The target is an AP2-like DNA-binding integrase family protein from an unclassified Kribbella, possibly just one domain of it.

Target sequence: MSRPHLPIGTWGNVRSRAERKDAEGKVVSWRASAYFRDHDGHTREVTASAKTKGAAEHRLLTKLRDRAKITQYS

Starting antibody Fv, with heavy (HC) and light (LC) chains each numbered sequentially: VH: QVQLVQSGAEVKKPGSSVKVSCKASGGTFKTYGISWVRQAPGQGLEWMGGILAIIDIANYAQKFQGRVTITADESTSTAYMELSSLRSEDTAVYYCARSLEEFNMRLEFGIWGQGTMVTVSS VL: DIQMTQSPSTLSASVGDRVTITCRASQSIYDDLAWYQQKPGKAPKLLIYKASSLQSGVPSRFSGSGSGTEFTLTISSLQPDDFATYYCQQSMNNVLTFGGGTKVEIK

This is the structural model for those sequences.
């Protein structure tokens, strides 16, 4: 069932998970993700990765903010 | 321990504006969402809007769009809510609240300010 | 906007009773639901987030369940400190709506 509740040009909740671990089990990459409702009406997942959870989330939020500024057409 | 301390009670005339402050102490400010929730006497809770200072994005409830402005000053760790064109129906306690987790646009509020009573009377 | 319908609006109970409060969303909100307790003259206190996760420092007699459109808050054995008003809150898509509240009173 689709989720038509996101307003166009906005995003849903940010989620994070450990993406990669080294041989000792230390997390070396985090992946943050959120759904974004694009101006064409489609909802798409946006992701970002970084060495720490906070950095991945911050990078994702920056992508989402910048995507929200872009009109459907160039 | 993180605390949110709000500005004091205000008495306002209809048609004026009010600006309530919410200062965060003892913890990180800019990476958490700060929201404003009001409660009229004897009534339920009503979300007005919020801000995530690190990306300078504010969201507003549709009911308040055009009348409320929410801002943040990172240097003082203070959020502000300004409500214009006040009416008697705006008489309420105004709370600020901080999101539970950093960088999360989720609006679960783990820490609340003490509330600011705003009375609008002619 | 997503409407949150909370029931009952008022509930009378005795110490030791099992208390159940229901919240229904007008659309699916998955598990994006929180529960708050509020006493007169005080700010709300977060009890439950993500429908069923207990906030730190909240007694284990409180529990939350549900997903989609129907959610419950349960107090397994009501204590004197639990007489208060309870609110549900949806937070889907960074837009927030509270339920109308449930006042739990001494019987």
């Amino acid at each position: 069932m689709s989720r038509p509740h996101l307003p166009i040009g906005t995003w849903g909740n940010v989620r994070s998970r450990a993406e990669r671990k080294d041989a000792e089990g230390k997390v070396v990459s985090w992946r943050a993700s959120a759904y974004f409702r694009d101006h064409d009406g489609h909802t798409r997942e946006v992701t970002a990765s970084a060495k720490t959870k906070g950095a991945a989330e911050h990078r994702l939020l920056t992508k989402l903010r910048d995507r929200a500024k872009i009109t459907q057409y160039s | 321990q993180v605390q949110l301390v709000q500005s004091g009670a205000e008495v306002k005339k209809p048609g004026s504006s009010v600006k309530v402050s919410c200062k965060a102490s003892g913890g990180t400010f800019k990476t958490y969402g700060i929201s404003w929730v009001r409660q009229a006497p004897g009534q339920g809770l009503e979300w007005m809007g919020g801000i995530l200072a690190i990306i300078d994005i504010a969201n507003y409830a549709q009911k308040f769009q055009g009348r409320v402005t929410i801002t943040a000053d990172e240097s003082t760790s203070t959020a502000y809510m300004e409500l214009s064109s006040l009416r008697s129906e705006d008489t309420a306690v105004y709370y600020c609240a901080r999101s539970l987790e950093e960088f999360n646009m989720r609006l679960e509020f783990g820490i609340w300010g003490q509330g600011t009573m705003v009375t609008v009377s002619s | 906007d997503i409407q949150m319908t909370q029931s009952p609006s008022t509930l009378s109970a005795s110490v030791g009773d099992r208390v159940t409060i229901t919240c229904r969303a007008s659309q699916s909100i998955y598990d994006d639901l929180a529960w708050y307790q509020q006493k007169p003259g005080k700010a709300p206190k977060l009890l439950i987030y993500k429908a069923s996760s207990l906030q730190s420092g909240v007694p284990s007699r409180f529990s939350g369940s549900g997903s989609g459109t129907e959610f419950t808050l349960t107090i397994s054995s009501l204590q004197p400190d639990d007489f208060a008003t309870y609110y549900c809150q949806q937070s889907m898509n960074n837009v927030l709506t509270f339920g109308g509240g449930t006042k739990v009173e001494i019987k």

All structures and binding outcomes here are computer predictions, not measurements.

Problem: In the first round, how does HC I54R compare with the starting design?

Solution: It ranks lower. HC Ile54, in CDR-H2, packs against the target's helical His58, whereas the arginine variant has no reliable pose. A long, charged side chain may fit this spot poorly.

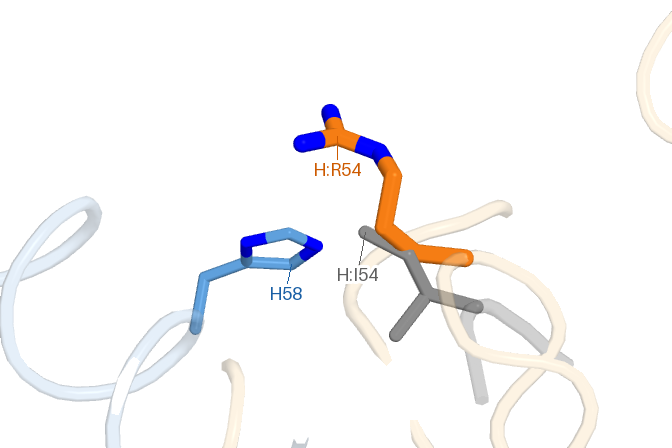
HC I54R beside target His58, with the old side chain gray, the new one orange and target residues blue. In every panel, a dashed line is a polar contact in that particular model; the text goes by what most predictions agree on, which may be fewer bonds.

Problem: What does HC F103R + LC Y30H + LC N94Q do to the starting design?

Solution: It is predicted to improve binding and becomes the best design so far. In CDR-H3, Arg103 keeps phenylalanine's packing on target Gly54, Glu57 and Leu61, gives up His58 in this model, and adds a salt bridge to Glu57. In CDR-L1, His30 trades tyrosine's contact with target Arg3 for Pro4 and a hydrogen bond to Ser2. In CDR-L3, Gln94 retains asparagine's bond to the target's Trp11 backbone and adds packing on Thr10 and Trp11. Neighboring LC Asn93 gains target Pro7 but loses its bond to the His5 backbone. No substitution can be credited alone.

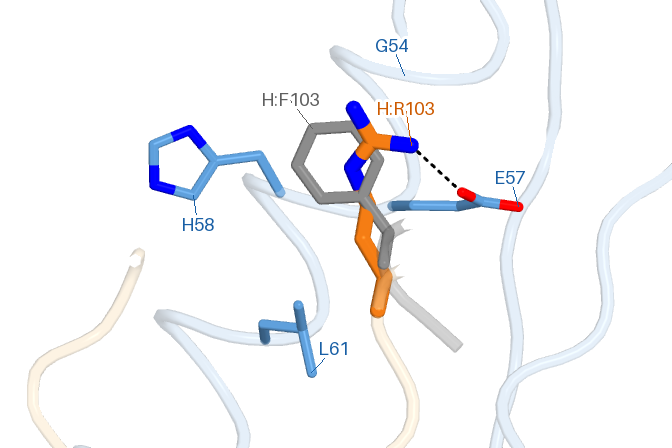
HC F103R with target Gly54, Glu57, His58 and Leu61.

Problem: How does HC I55D fare against the new best design so far?

Solution: It ranks far lower. HC Ile55 packs on target Trp11, Leu61 and Arg65, and its backbone hydrogen-bonds to Arg65. With aspartate, no dependable pose emerges. Burying a charge against tryptophan and leucine probably costs more than the nearby arginine could repay.

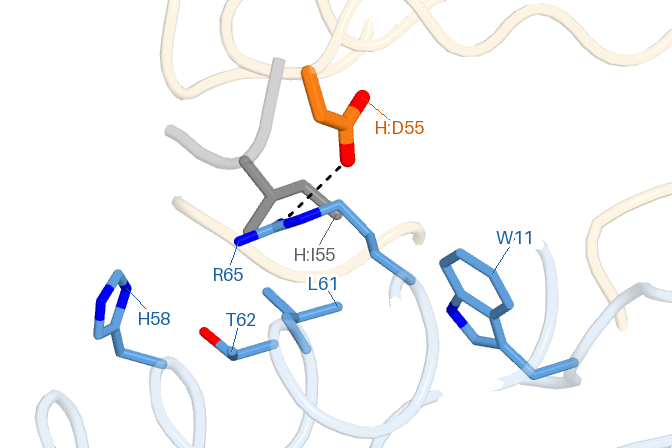
HC I55D with target Trp11, Leu61 and Arg65.

Problem: What follows from HC L107P + LC N93I?

Solution: The pair underperforms heavily in silico. HC Leu107 only grazes target Asn13 and LC Asn93 rests on target Pro7, yet replacing them leaves the pose uncertain. Proline may distort CDR-H3, though either substitution could be responsible.

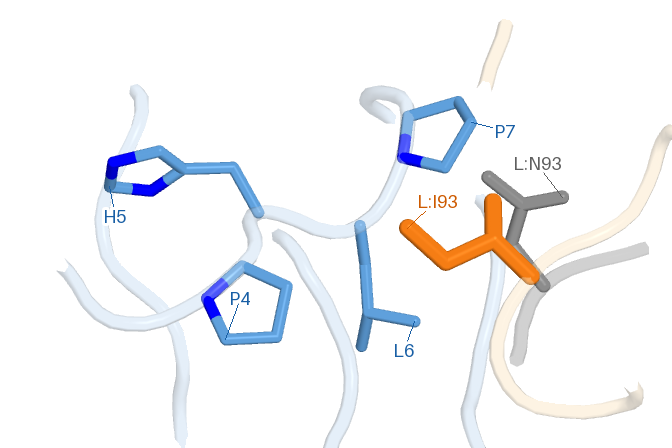
LC N93I near target Leu6 and Pro7.

Problem: And LC N93V on its own?

Solution: It ranks higher and is carried forward. Valine packs on target Pro7 as asparagine did, while LC Gln94 loses its packing on target Trp11. These contacts do not explain the gain, but a compact nonpolar side chain plausibly suits the proline ring.

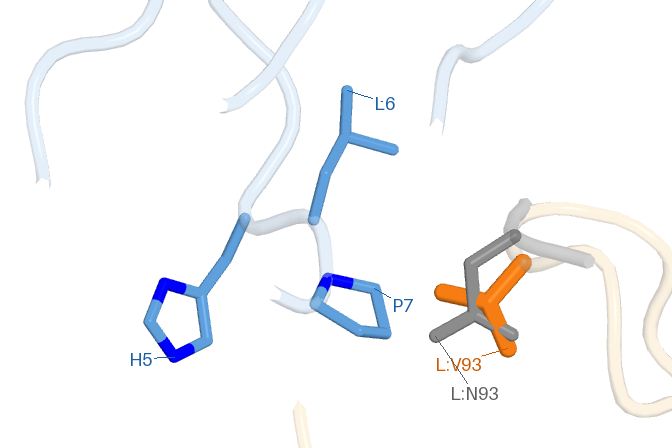
LC N93V with target His5, Leu6 and Pro7.

Problem: Where does HC N104Y + LC V93N + LC Q94L rank?

Solution: Far lower, with no trustworthy pose. HC Asn104 hydrogen-bonds to target Asn13 and the Val14 backbone, an arrangement that bulky tyrosine is unlikely to copy. Leucine lacks the amide with which LC Gln94 bonds to target Trp11, and V93N undoes the previous gain.

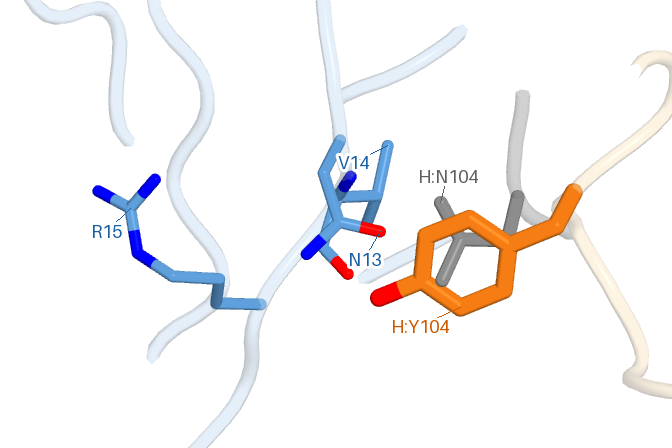
HC N104Y overlaid on the earlier pose, near target Asn13 and Val14.

Problem: How does HC I54T + HC R103T + HC R106I compare?

Solution: It is predicted to impair binding severely, and the model cannot settle on a placement. Threonine offers target His58 less nonpolar surface than HC Ile54 does. HC Arg103's salt bridge to target Glu57 and HC Arg106's hydrogen bond to target Asn13 both depend on groups the replacements lack.

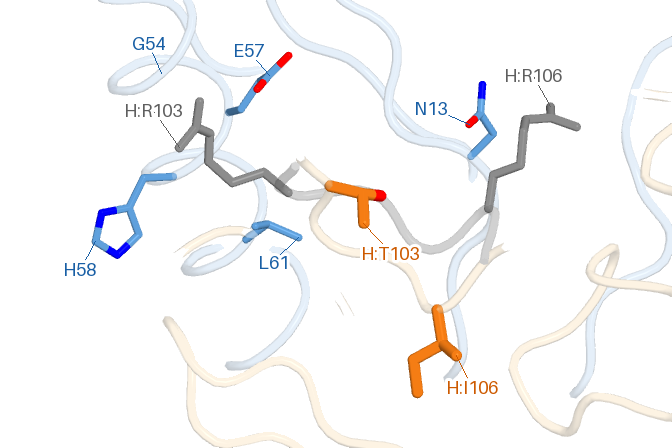
HC R103T + HC R106I overlaid on the earlier pose, near target Asn13 and Glu57.

Problem: What is the effect of HC L52W + HC R103H?

Solution: The design ranks much lower and its pose is unreliable. HC Leu52 sits against target Leu61, where tryptophan may be too large. Histidine, shorter than arginine and mostly neutral, is also a poor substitute in the salt bridge to target Glu57.

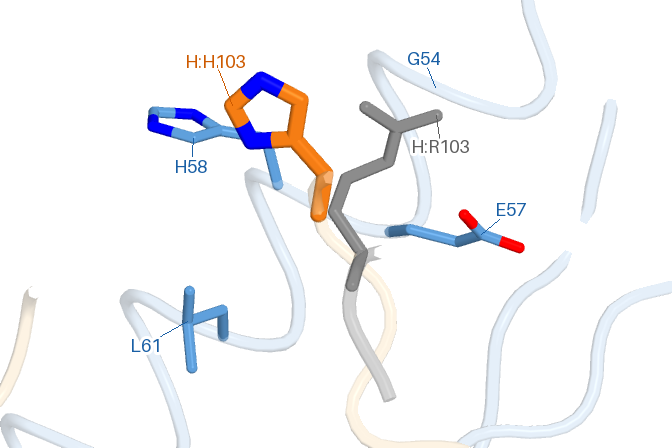
HC R103H with target Gly54, Glu57, His58 and Leu61.

Problem: What does HC R106S + LC H30Y bring?

Solution: It underperforms by a wide margin in silico. HC Ser106 scarcely reaches target Asn13, to which arginine hydrogen-bonded. LC Tyr30 keeps histidine's packing on target Pro4, adds Arg3, and bonds to the Ser2 and Arg3 backbone, while LC Gln94 loses target Thr10. Added contacts evidently do not guarantee a higher rank.

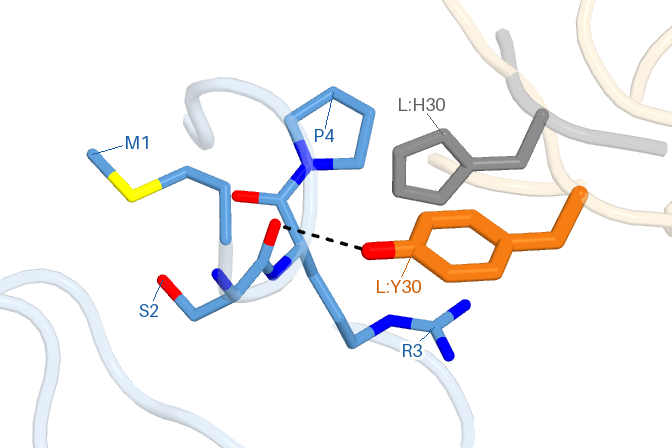
LC H30Y with target Met1 through Pro4.

Problem: What happens with HC R103A alone?

Solution: Binding is predicted to be greatly impaired. Arginine spans target Gly54, Glu57, His58 and Leu61, whereas alanine touches only Val14 and Glu57, without a salt bridge. HC Met105 and HC Arg106 also lose their packing on target Trp11 and Asn13, respectively. A large side chain here seems to brace the wider CDR-H3 interface.

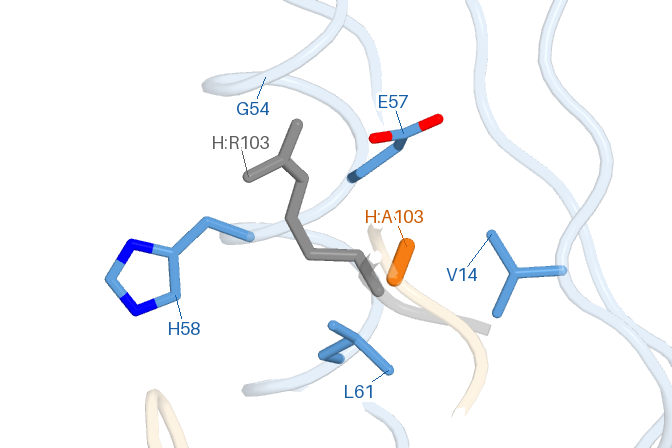
HC R103A with target Val14, Glu57 and Leu61.

Problem: How does HC R103G + HC R106T + LC Q94L perform?

Solution: It ranks far lower, without a credible pose. Glycine removes the side chain lying along the target helix, which could be enough given the alanine result. The other substitutions take away the groups that bond to target Asn13 and Trp11.

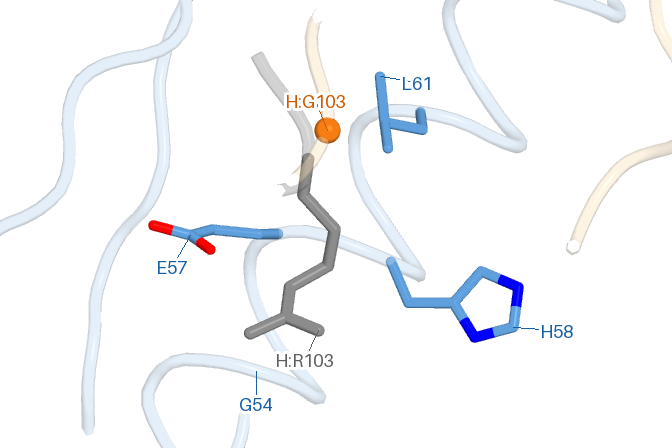
HC R103G overlaid on the earlier pose, near target Glu57 and Leu61.

Problem: What comes of HC A53P + HC I57V?

Solution: The pair outperforms the best design so far in silico and replaces it. HC position 53 makes no lasting target contact as either alanine or proline, and HC Val57 packs on target Arg65 as isoleucine did. Proline might stiffen CDR-H2 favorably, but the contacts leave the gain unexplained.

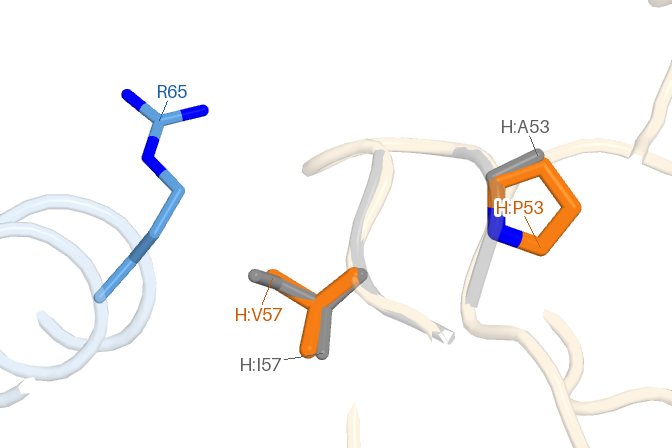
HC I57V + HC A53P with target Arg65.

Problem: On this new background, what does HC R103G + LC H30Y do?

Solution: It ranks much lower, and no pose is convincing. Glycine again removes the packing and salt bridge at target Glu57. LC His30, which here packs on target Met1 and Pro4 and hydrogen-bonds to Ser2, is replaced too, so its share of the loss is unknown.

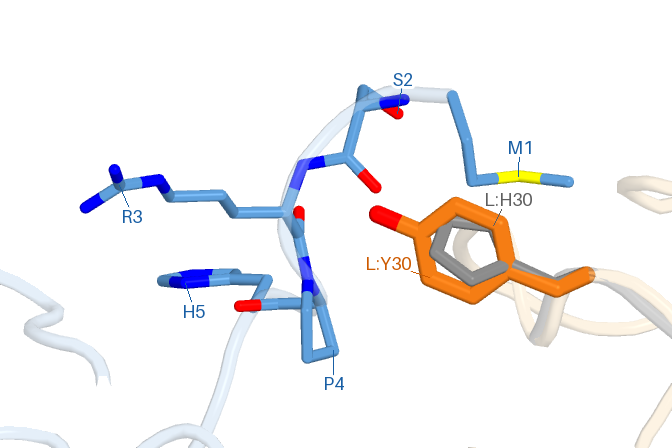
LC H30Y overlaid on the earlier pose, near target Met1, Ser2 and Pro4.

Problem: How about HC V57P + HC R103K?

Solution: This pair is predicted to impair binding sharply, leaving the placement in doubt. Lysine keeps the positive charge facing target Glu57 but lacks arginine's flat, broad tip. Proline could also bend CDR-H2 where HC Val57 meets target Arg65, so lysine is not tested cleanly.

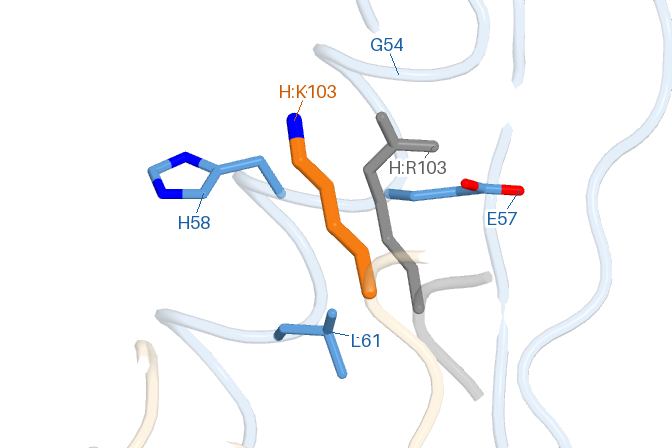
HC R103K with target Gly54, Glu57 and Leu61.

Problem: Where does HC N104R + LC V93S land?

Solution: It ranks far lower, with no secure pose. Arginine is probably too long to reproduce HC Asn104's bonds to target Asn13 and Val14. Serine offers little nonpolar surface where LC Val93 now packs on target Leu6 and Pro7.

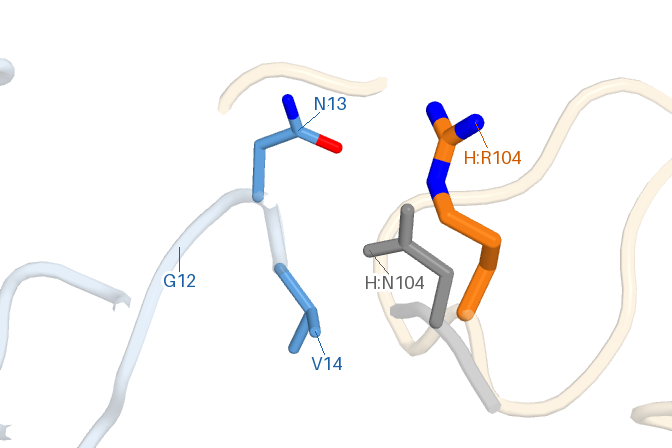
HC N104R overlaid on the earlier pose, near target Asn13 and Val14.

Problem: What results from HC R103Y + HC R106S?

Solution: It ranks about level, so the best design so far stays. HC Tyr103 has no salt bridge but covers target Gly54, Glu57, His58 and Leu61. HC Ser106 only brushes target Asn13, and HC Asn104 packs on that residue instead of bonding to it. Broad aromatic packing may make up for the lost polar contacts, so neither arginine appears indispensable.

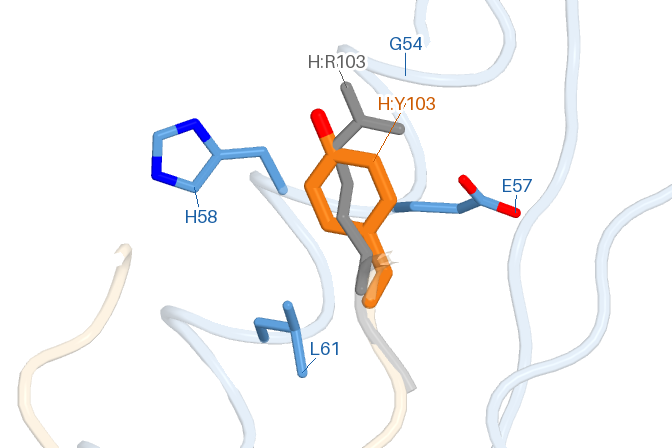
HC R103Y with target Gly54, Glu57, His58 and Leu61.

Problem: How does HC N104Y + LC Q94L compare?

Solution: It underperforms badly in silico and yields no dependable pose. Even with LC Val93 retained, replacing the amides that bond to target Asn13, Val14 and Trp11 is poorly tolerated. Which replacement matters more remains unresolved.

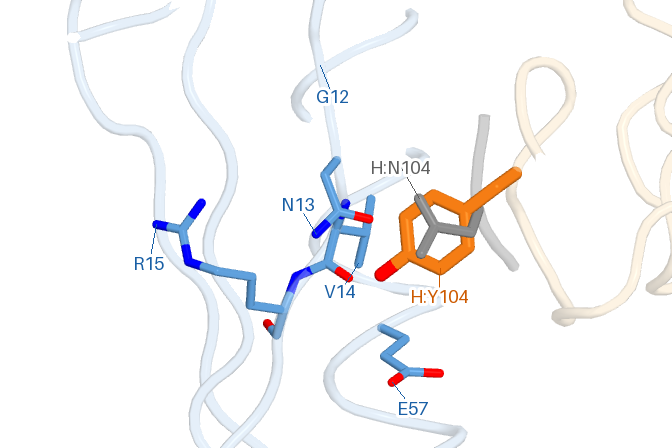
HC N104Y overlaid on the earlier pose, near target Asn13 and Val14.

The overall best design carries HC A53P + HC I57V + HC F103R + LC Y30H + LC N93V + LC N94Q. It ranks far higher than the start and has a confidently predicted interface.

Final sequence: VH: QVQLVQSGAEVKKPGSSVKVSCKASGGTFKTYGISWVRQAPGQGLEWMGGILPIIDVANYAQKFQGRVTITADESTSTAYMELSSLRSEDTAVYYCARSLEERNMRLEFGIWGQGTMVTVSS VL: DIQMTQSPSTLSASVGDRVTITCRASQSIHDDLAWYQQKPGKAPKLLIYKASSLQSGVPSRFSGSGSGTEFTLTISSLQPDDFATYYCQQSMVQVLTFGGGTKVEIK

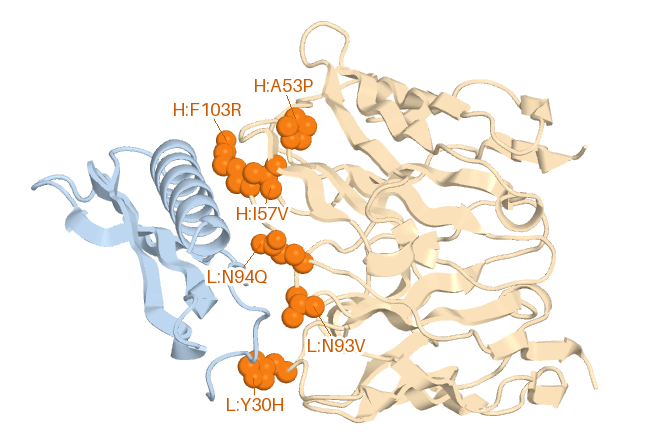
The final complex, with the target pale blue, the binder pale orange and side chains that differ from the start as orange spheres.

Along the target helix, the predictions favor nonpolar side chains at HC 52, 54, 55 and 57, facing target His58, Leu61, Arg65 and nearby Trp11. They also favor a large residue at HC 103: arginine paired with target Glu57, or possibly tyrosine.

Along the target's N-terminal loop, the favored design uses amides at HC 104 and LC 94 to bond to the target backbone at Val14 and Trp11, with HC Met105 against Trp11 and HC Arg106 reaching Asn13. LC His30 meets target Ser2, LC Gln27 bonds to the His5 backbone, LC Met92 covers Pro4, and a compact LC Val93 rests on Leu6 and Pro7.

The predictions argue most directly against arginine at HC 54, aspartate at HC 55 and a tiny side chain at HC 103. Replacing the amides at HC 104 and LC 94 with larger or nonpolar groups also looks unfavorable, although that evidence comes only from combined substitutions.